# Nanobody swaps against a bacterial methylated-DNA--protein-cysteine methyltransferase

The nanobody covered a mostly helical patch of this bacterial methylated-DNA--protein-cysteine methyltransferase, together with neighbouring strand and loop residues. The surface mixed small and aliphatic side chains with charged ones. All structures and outcomes here were computed by prediction, and no binding was measured.

Target: MKADITYARMDSPVGPLWVATTEMGICAVGLGIGQPEAFFAWLARHIAPEPPREDAETLALALAQLREYFSRIRRAFDLPLDVRGTAFQKAVWAEVARIPYGTTTTYSKIAQRIGRPGAARAVGAAVGANPLPILIPCHRVIGVGGSLTGYGGGLEVKAALLRLEGTLQRTPPHRGLGDAERHEIDFRA

Starting nanobody: QVQLVESGGGLVQAGDSLRLSCAASGLTFSDYSMGWFRQAPGREREFVASISGSGSITYGTDSVKGRFAISRDNAKNTMYLQMNSLKPEDTAVYYCAARDDNPRKLKWRYWGQGTQVTVSS

Backbone model:
């Protein structure tokens, strides 16, 4: 059964965003470096091989809620999602979805919550494969000691989203990004 | 035979207020999210506001959020758009639209014919 995919683009403070939906709900968000090519490739590989059709009216509610989020007047999304992934990925993403706005958690804590306390490395891989950044807030998952790790939008986008939510306001303003020094992943075996 | 019929448009001056209505028939109104779109000459139709069956509201831009208020009266199968502090850039044809809310769908399934709002400077 082939899904009918529509998509739309918007500008944002973290660069252009692409959002796609099936009849069941939003299935992909593309942001950061390598977009929109990675976004369309993901859709072709995981949803349907046919190219999606641009339809800003169908995506209007999603784009409006994202705009409200970037304006800091929306902290939670009220949108239907069509989450595609393995059972393990979906379990991880369900826990990521529960992380409140303006807070963070670690990869090992997510592993504990899904009943897999030894699986922090696999959790990291699932978090990195999140097809719905922002809507499933994987930018809120960080390493032990506050280190940032790679993400579909890149470390600069992740840091920008955390600053938007007020999370990085707890860090002294003059501390450098330190993003290059924060390649450490807290789930090293 | 779903029908959405807009009314309340007209010619007004900048700073004036106007209230649009959208009367719906042929559907179970509480099962639908309702929305307003508008289209100015030479521009693509844009999202203005929506209100779900449970009353959850989303506005399309910050500029309309402070000036426009969407509401619905399920007993009358009617949605409203109160437009205050109107500006010439609000000049457009305003369309009522409906989408399934249970289960929630993103595609706007039904559309009205539109009502003209003209705001003179």
């Amino acid at each position: 059964m082939k899904a009918d995919i529509t998509y739309a683009r918007m500008d944002s403070p973290v660069g252009p965003l692409w959002v796609a939906t099936t009849e069941m709900g939003i299935c992909a968000v593309g942001l950061g470096i390598g977009q929109p090519e990675a976004f369309f490739a993901w859709l072709a590989r995981h949803i349907a091989p046919e190219p999606p059709r641009e339809d800003a009216e169908t995506l209007a509610l999603a784009l409006a809620q994202l705009r409200e989020y970037f304006s800091r007047i929306r902290r939670a999304f009220d949108l239907p999602l069509d989450v595609r992934g393995t059972a393990f990925q979906k379990a991880v993403w369900a826990e990521v979805a529960r992380i409140p706005y303006g807070t963070t958690t670690t990869y090992s804590k997510i592993a504990q919550r899904i009943g897999r306390p030894g699986a922090a490395r696999a959790v990291g891989a699932a978090v990195g494969a999140n097809p719905l950044p922002i809507l499933i807030p994987c930018h809120r998952v960080i390493g032990v000691g506050g280190s940032l790790t790679g993400y579909g939008g890149g470390l600069e986008v992740k840091a920008a989203l955390l600053r938007l939510e007020g999370t990085l306001q707890r860090t002294p303003p003059h501390r450098g990004l330190g993003d290059a020094e924060r390649h450490e992943i807290d789930f090293r075996a | 035979q779903v029908q959405l019929v807009e009314s309340g448009g007209g010619l007004v001056q900048a700073g004036d207020s106007l209230r649009l209505s959208c009367a719906a028939s042929g559907l179970t109104f509480s099962d639908y999210s309702m929305g307003w779109f508008r289209q100015a000459p030479g521009r693509e139709r844009e999202f203005v506001a929506s209100i779900s069956g449970s009353g959850s509201i989303t506005y399309g831009t910050d500029s309309v959020k402070g000036r426009f208020a969407i509401s619905r009266d399920n007993a009358k199968n009617t949605m409203y758009l109160q437009m205050n502090s109107l500006k010439p850039e609000d000049t457009a044809v305003y369309y009522c639209a409906a989408r399934d809310d249970n289960p929630r769908k993103l595609k706007w399934r039904y559309w009205g014919q539109g009502t003209q709002v003209t705001v003179s400077s």

Numbering runs sequentially along each chain, without an antibody scheme. Every swap was in the binder, and each mutant was built on and compared with the incumbent, the best design up to that point.

Mutant 1. I57→T and T58→I, both in CDR2, were predicted to be severely damaging. Binder I57 had only grazed target R74, while binder T58 had rested against target L61 and A64. The mutant could not be placed reliably on the target, so its contacts offered no explanation.

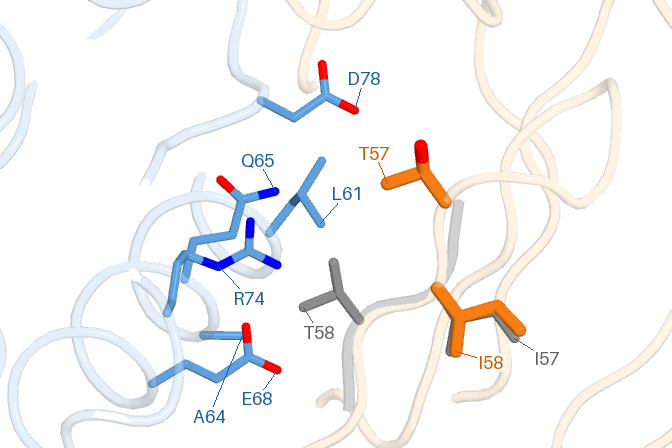
I57→T and T58→I, overlaid on the incumbent's pose near target L61, A64 and R74, with old side chains gray, new ones orange and target residues blue. These views use one predicted model apiece and draw its polar contacts as dashes; the description keeps to bonds found in a majority of the models.

Mutant 2. With K105→E and L106→S in CDR3, the modelled interaction got far weaker, and no dependable pose emerged. K105 had formed a salt bridge with target E23, which glutamate would be expected to repel. L106 had nestled among target T21, I26, L61 and P80, a largely nonpolar pocket that serine would probably fill poorly.

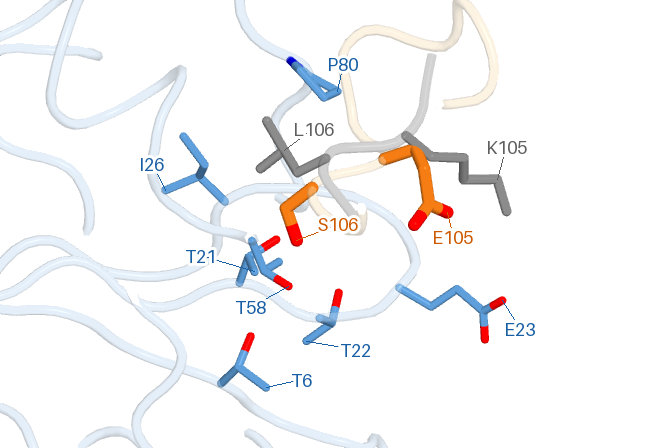
K105→E and L106→S, overlaid on the incumbent's pose near target T21, E23, I26 and P80.

Mutant 3. The CDR3 swaps L106→N and W108→R were expected to reduce affinity sharply. Asparagine put a polar amide in place of the pocket leucine, and arginine replaced a tryptophan that had hydrogen-bonded to the backbone of target E57. Either could have left the binder without a settled position.

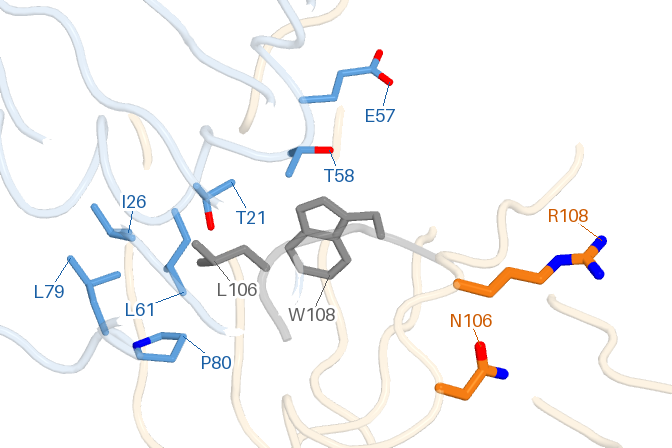
L106→N and W108→R, overlaid on the incumbent's pose near target I26, E57, L61 and P80.

Mutant 4. Carrying S52→N in CDR2 and R109→P in CDR3, this mutant was predicted to bind much more weakly. Neither original residue had made lasting contact with the target. N52 gained a hydrogen bond to target D78 and binder T58 one to target Q65, while binder R104 lost its packing against D78. These changes hardly explained so large a decline, though proline may have strained CDR3.

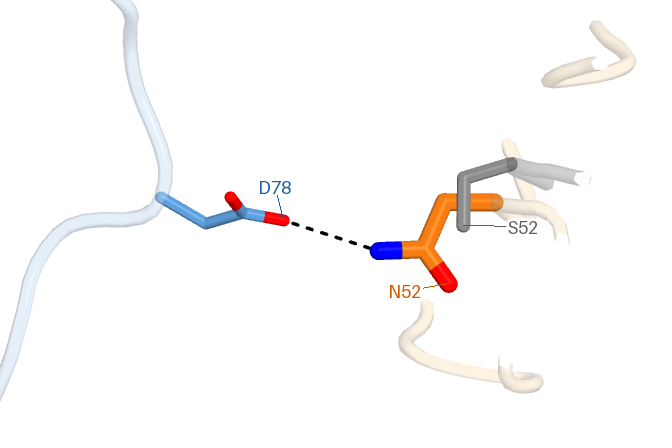
S52→N beside target D78.

Mutant 5. R104→Y and K107→R in CDR3 made the modelled interaction much weaker and left the pose uncertain. R104 had lain along target D78, L79 and P80, with a salt bridge and a hydrogen bond to D78. Tyrosine could not supply that charge pairing. K107 had sat near the like-charged target R53, which arginine would presumably also repel.

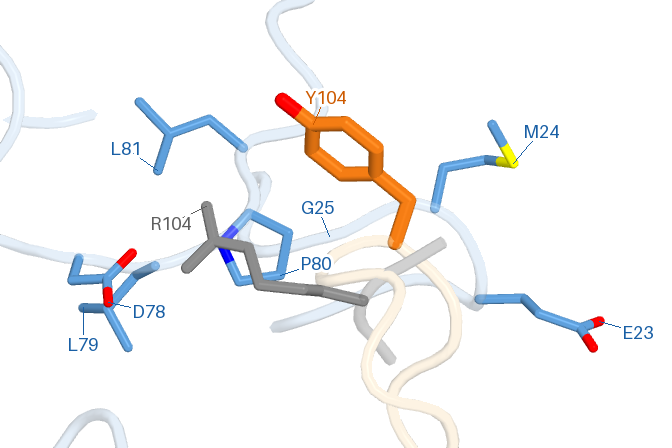
R104→Y, overlaid on the incumbent's pose near target D78, L79 and P80.

Mutant 6. Y59→S in CDR2 with L106→Y in CDR3 was predicted to be highly damaging. Y59 had only brushed target A64 and E68, whereas L106 had occupied the pocket. Tyrosine may have been too bulky there, but no trustworthy pose was available to show it.

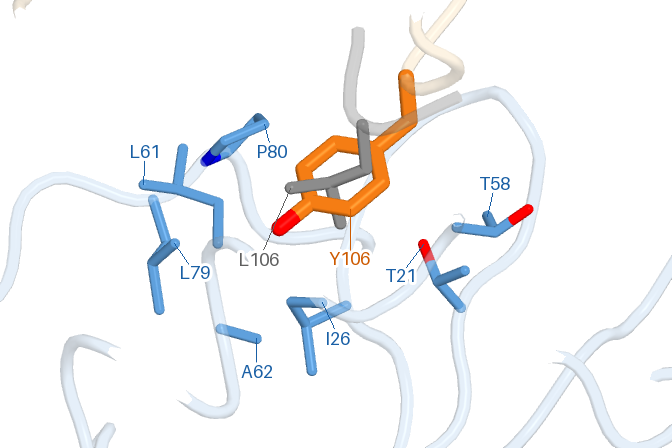
L106→Y with target T21, I26, L61 and P80.

Mutant 7. S56→N and Y59→V in CDR2, together with L106→Y, were expected to reduce affinity. Y106 retained the leucine's partners and reached target T58, L59 and A62, hydrogen-bonding to their backbone. N56 bonded to target D78, and the backbone of V59 to target E68. However, binder W108 lost its bond to target E57 and binder F37 left target A60. Tyrosine could therefore fit, but perhaps only by displacing other parts of the interface.

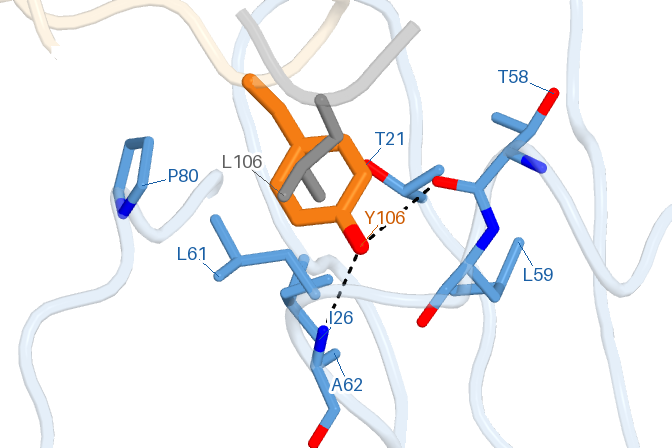
L106→Y among target T21, I26, T58, L59, L61, A62 and P80.

Mutant 8. After T58→S in CDR2 and K107→N in CDR3, the binder was predicted to bind far more weakly. Serine lacked a methyl group that may have helped threonine sit against target L61 and A64. Removing the charge near target R53 did not rescue the pair, and the pose was unresolved.

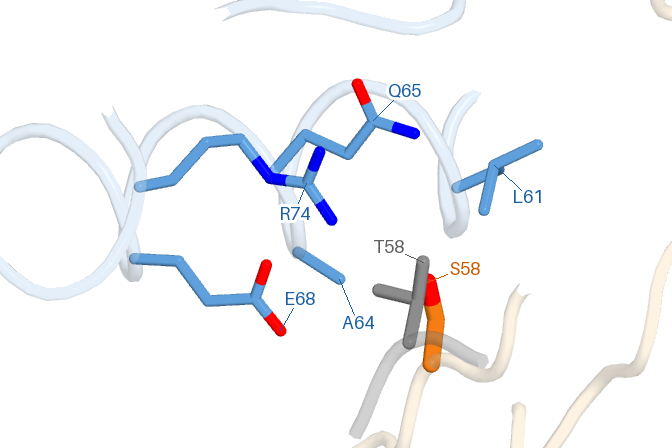
T58→S, overlaid on the incumbent's pose near target L61 and A64.

Mutant 9. T58→I in CDR2 and K105→R in CDR3 were predicted to be advantageous, and the mutant became the incumbent. Isoleucine kept target L61 and A64 and extended to Q65 and E68, while R105 traded the salt bridge for slight contact with target E23 and M24. Broader nonpolar packing along the helix was a plausible cause. Yet T58→I had also been in mutant 1, so its effect seemed to depend on the accompanying swap.

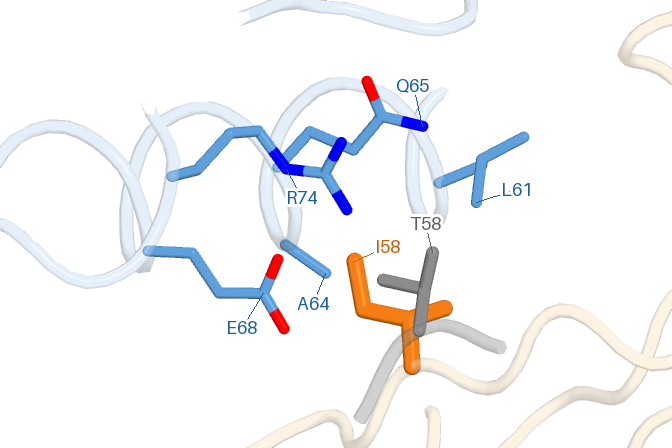
T58→I against target L61, A64, Q65 and E68.

Mutant 10. The modelled interaction got stronger with N102→I and P103→R in CDR3, and both were carried forward. Neither position engaged the target consistently before or after. Nearby, binder R105 gained a hydrogen bond to the backbone of target E23, suggesting an indirect effect through loop shape.

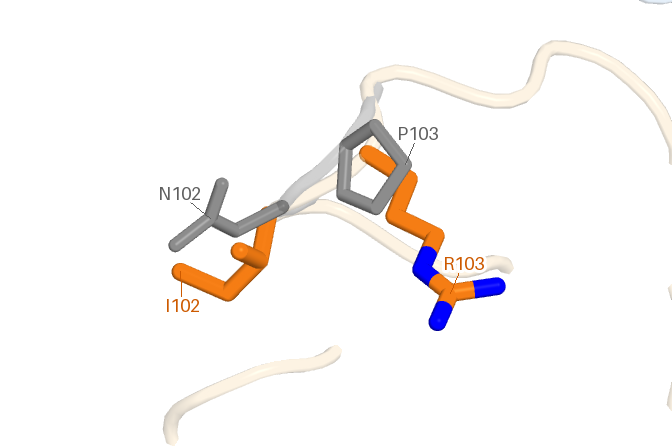
N102→I and P103→R, with no target residue close enough to draw.

Mutant 11. I58→Y in CDR2 and L106→N in CDR3 were expected to reduce affinity greatly. In the incumbent, I58 had lain against target A64, Q65 and E68, and L106 still held the pocket. Both aliphatic anchors were replaced at once, which probably explained the lack of a reliable pose.

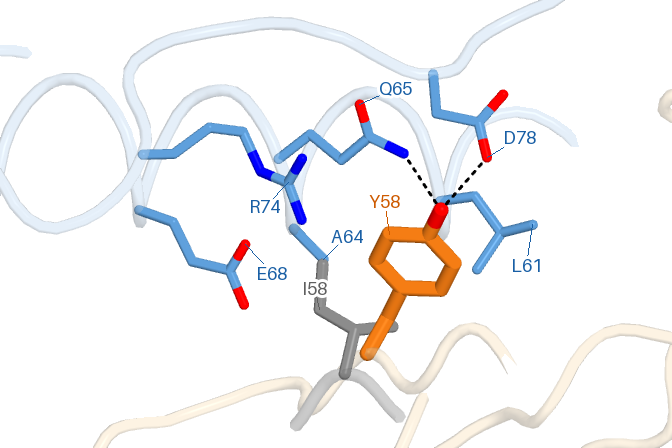
I58→Y near target A64, Q65 and E68.

Mutant 12. Combining I58→Y with the CDR3 swaps R104→T and K107→N was predicted to be very damaging. Short, neutral threonine could not reproduce the salt bridge from R104 to target D78, and tyrosine may have crowded the helix. With the pose uncertain, neither could be separated from the loss of charge near target R53.

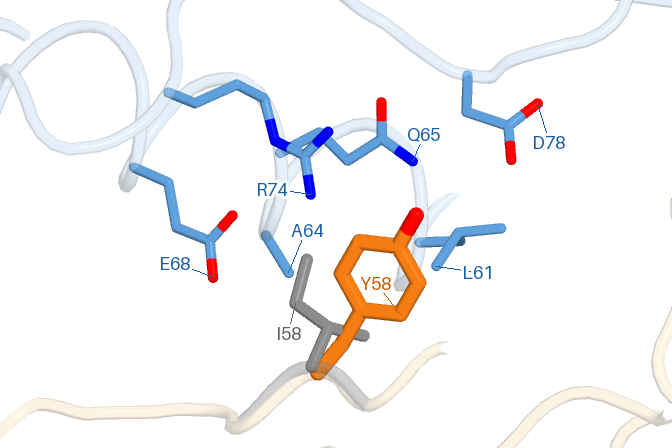
I58→Y, overlaid on the incumbent's pose near target A64, Q65 and E68.

Mutant 13. With I58→H in CDR2 and R105→H in CDR3, the mutant was predicted to bind much more weakly. H58 contacted target L61, A64 and Q65 and hydrogen-bonded to E68, but H105 lost the bond to the backbone of target E23. Histidine may have been too polar for the first site or too short for the second.

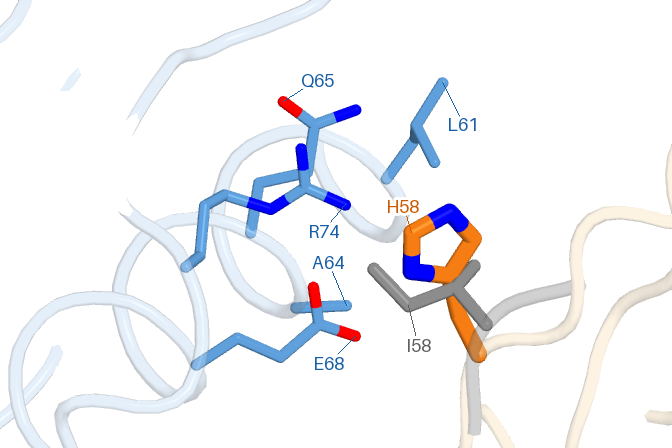
I58→H beside target L61, A64, Q65 and E68.

Mutant 14. The modelled interaction became far weaker with R104→Q and W108→R in CDR3, and no convincing pose remained. Glutamine removed the charge paired with target D78, while arginine replaced the ring bonded to the backbone of target E57. Either loss could have been responsible.

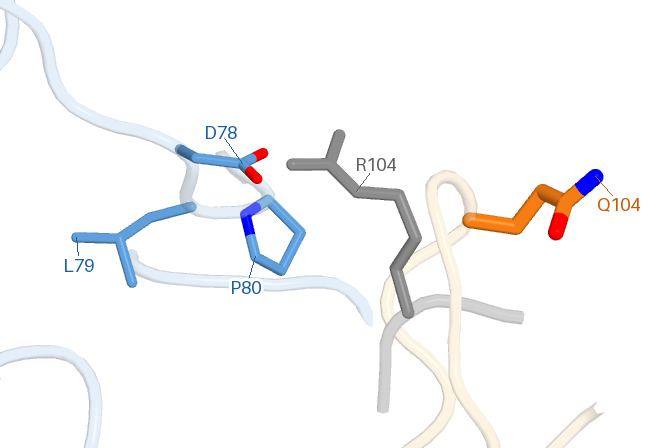
R104→Q, overlaid on the incumbent's pose near target D78, L79 and P80.

Mutant 15. S33→A in CDR1, I57→T in CDR2 and R105→K in CDR3 were expected to enhance affinity, and this mutant took over as incumbent. Binder positions 33 and 57 had no persistent target partners before or after, and lysine kept the bond to the backbone of target E23. The contacts at these sites did not explain the gain.

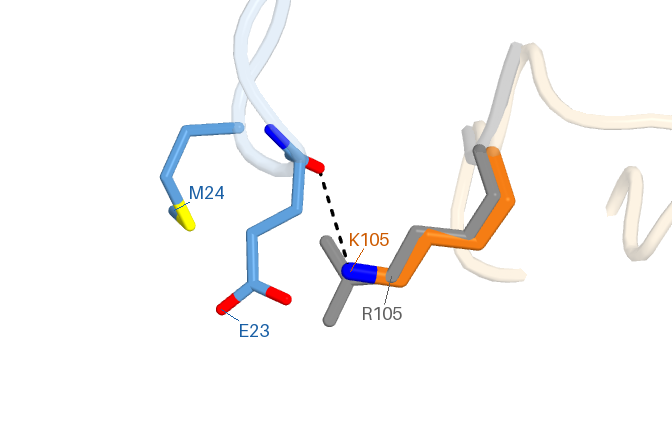
R105→K beside target E23 and M24.

Mutant 16. I58→S in CDR2, with K105→I and K107→Y in CDR3, was predicted to be severely damaging. Serine probably gave up much of the packing along target L61, A64, Q65 and E68. Isoleucine removed the long, basic side chain beside target E23, and tyrosine added bulk near target R53. The binder could not be positioned with confidence.

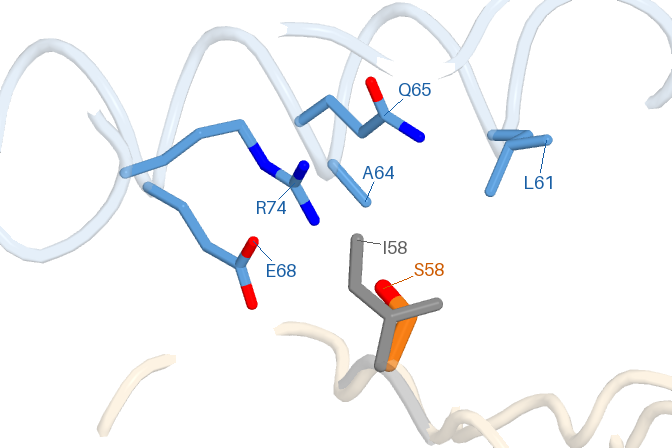
I58→S, overlaid on the incumbent's pose near target L61, A64, Q65 and E68.

The best design was mutant 15, predicted to bind far more tightly than the start and modelled with a confident interface. It carried S33→A, I57→T, T58→I, N102→I and P103→R, with position 105 back at lysine.

Final nanobody: QVQLVESGGGLVQAGDSLRLSCAASGLTFSDYAMGWFRQAPGREREFVASISGSGSTIYGTDSVKGRFAISRDNAKNTMYLQMNSLKPEDTAVYYCAARDDIRRKLKWRYWGQGTQVTVSS

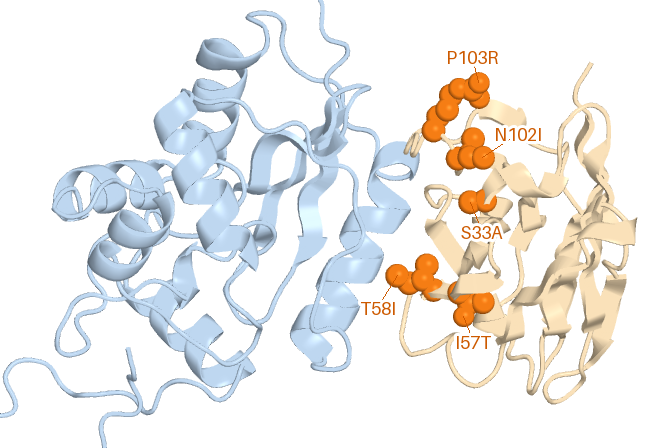
The final complex, with the target pale blue, the binder pale orange and side chains that differ from the start as orange spheres.

Because swaps always came in groups, the preferences of this target are inferences. The predictions favored two aliphatic anchors on the binder: leucine at 106, in the pocket of target T21, I26, L61 and P80, and isoleucine at 58, along the helix from target L61 to E68. Around these, they favored arginine at 104 for target D78, lysine or arginine at 105 beside target E23, and tryptophan at 108 for the backbone of target E57. The untested framework residues also contributed: F37, F47 and W111 covered target E57, A60 and A64, R45 paired with E57, and the backbone of G60 bonded to target R67.

The predictions argued against serine, asparagine or tyrosine at binder position 106, serine or rings at 58, and losing the positive charge at 104 or 105. Extra hydrogen bonds did not guarantee a gain, and no mutant that altered K107 improved, despite the like charge of target R53 nearby.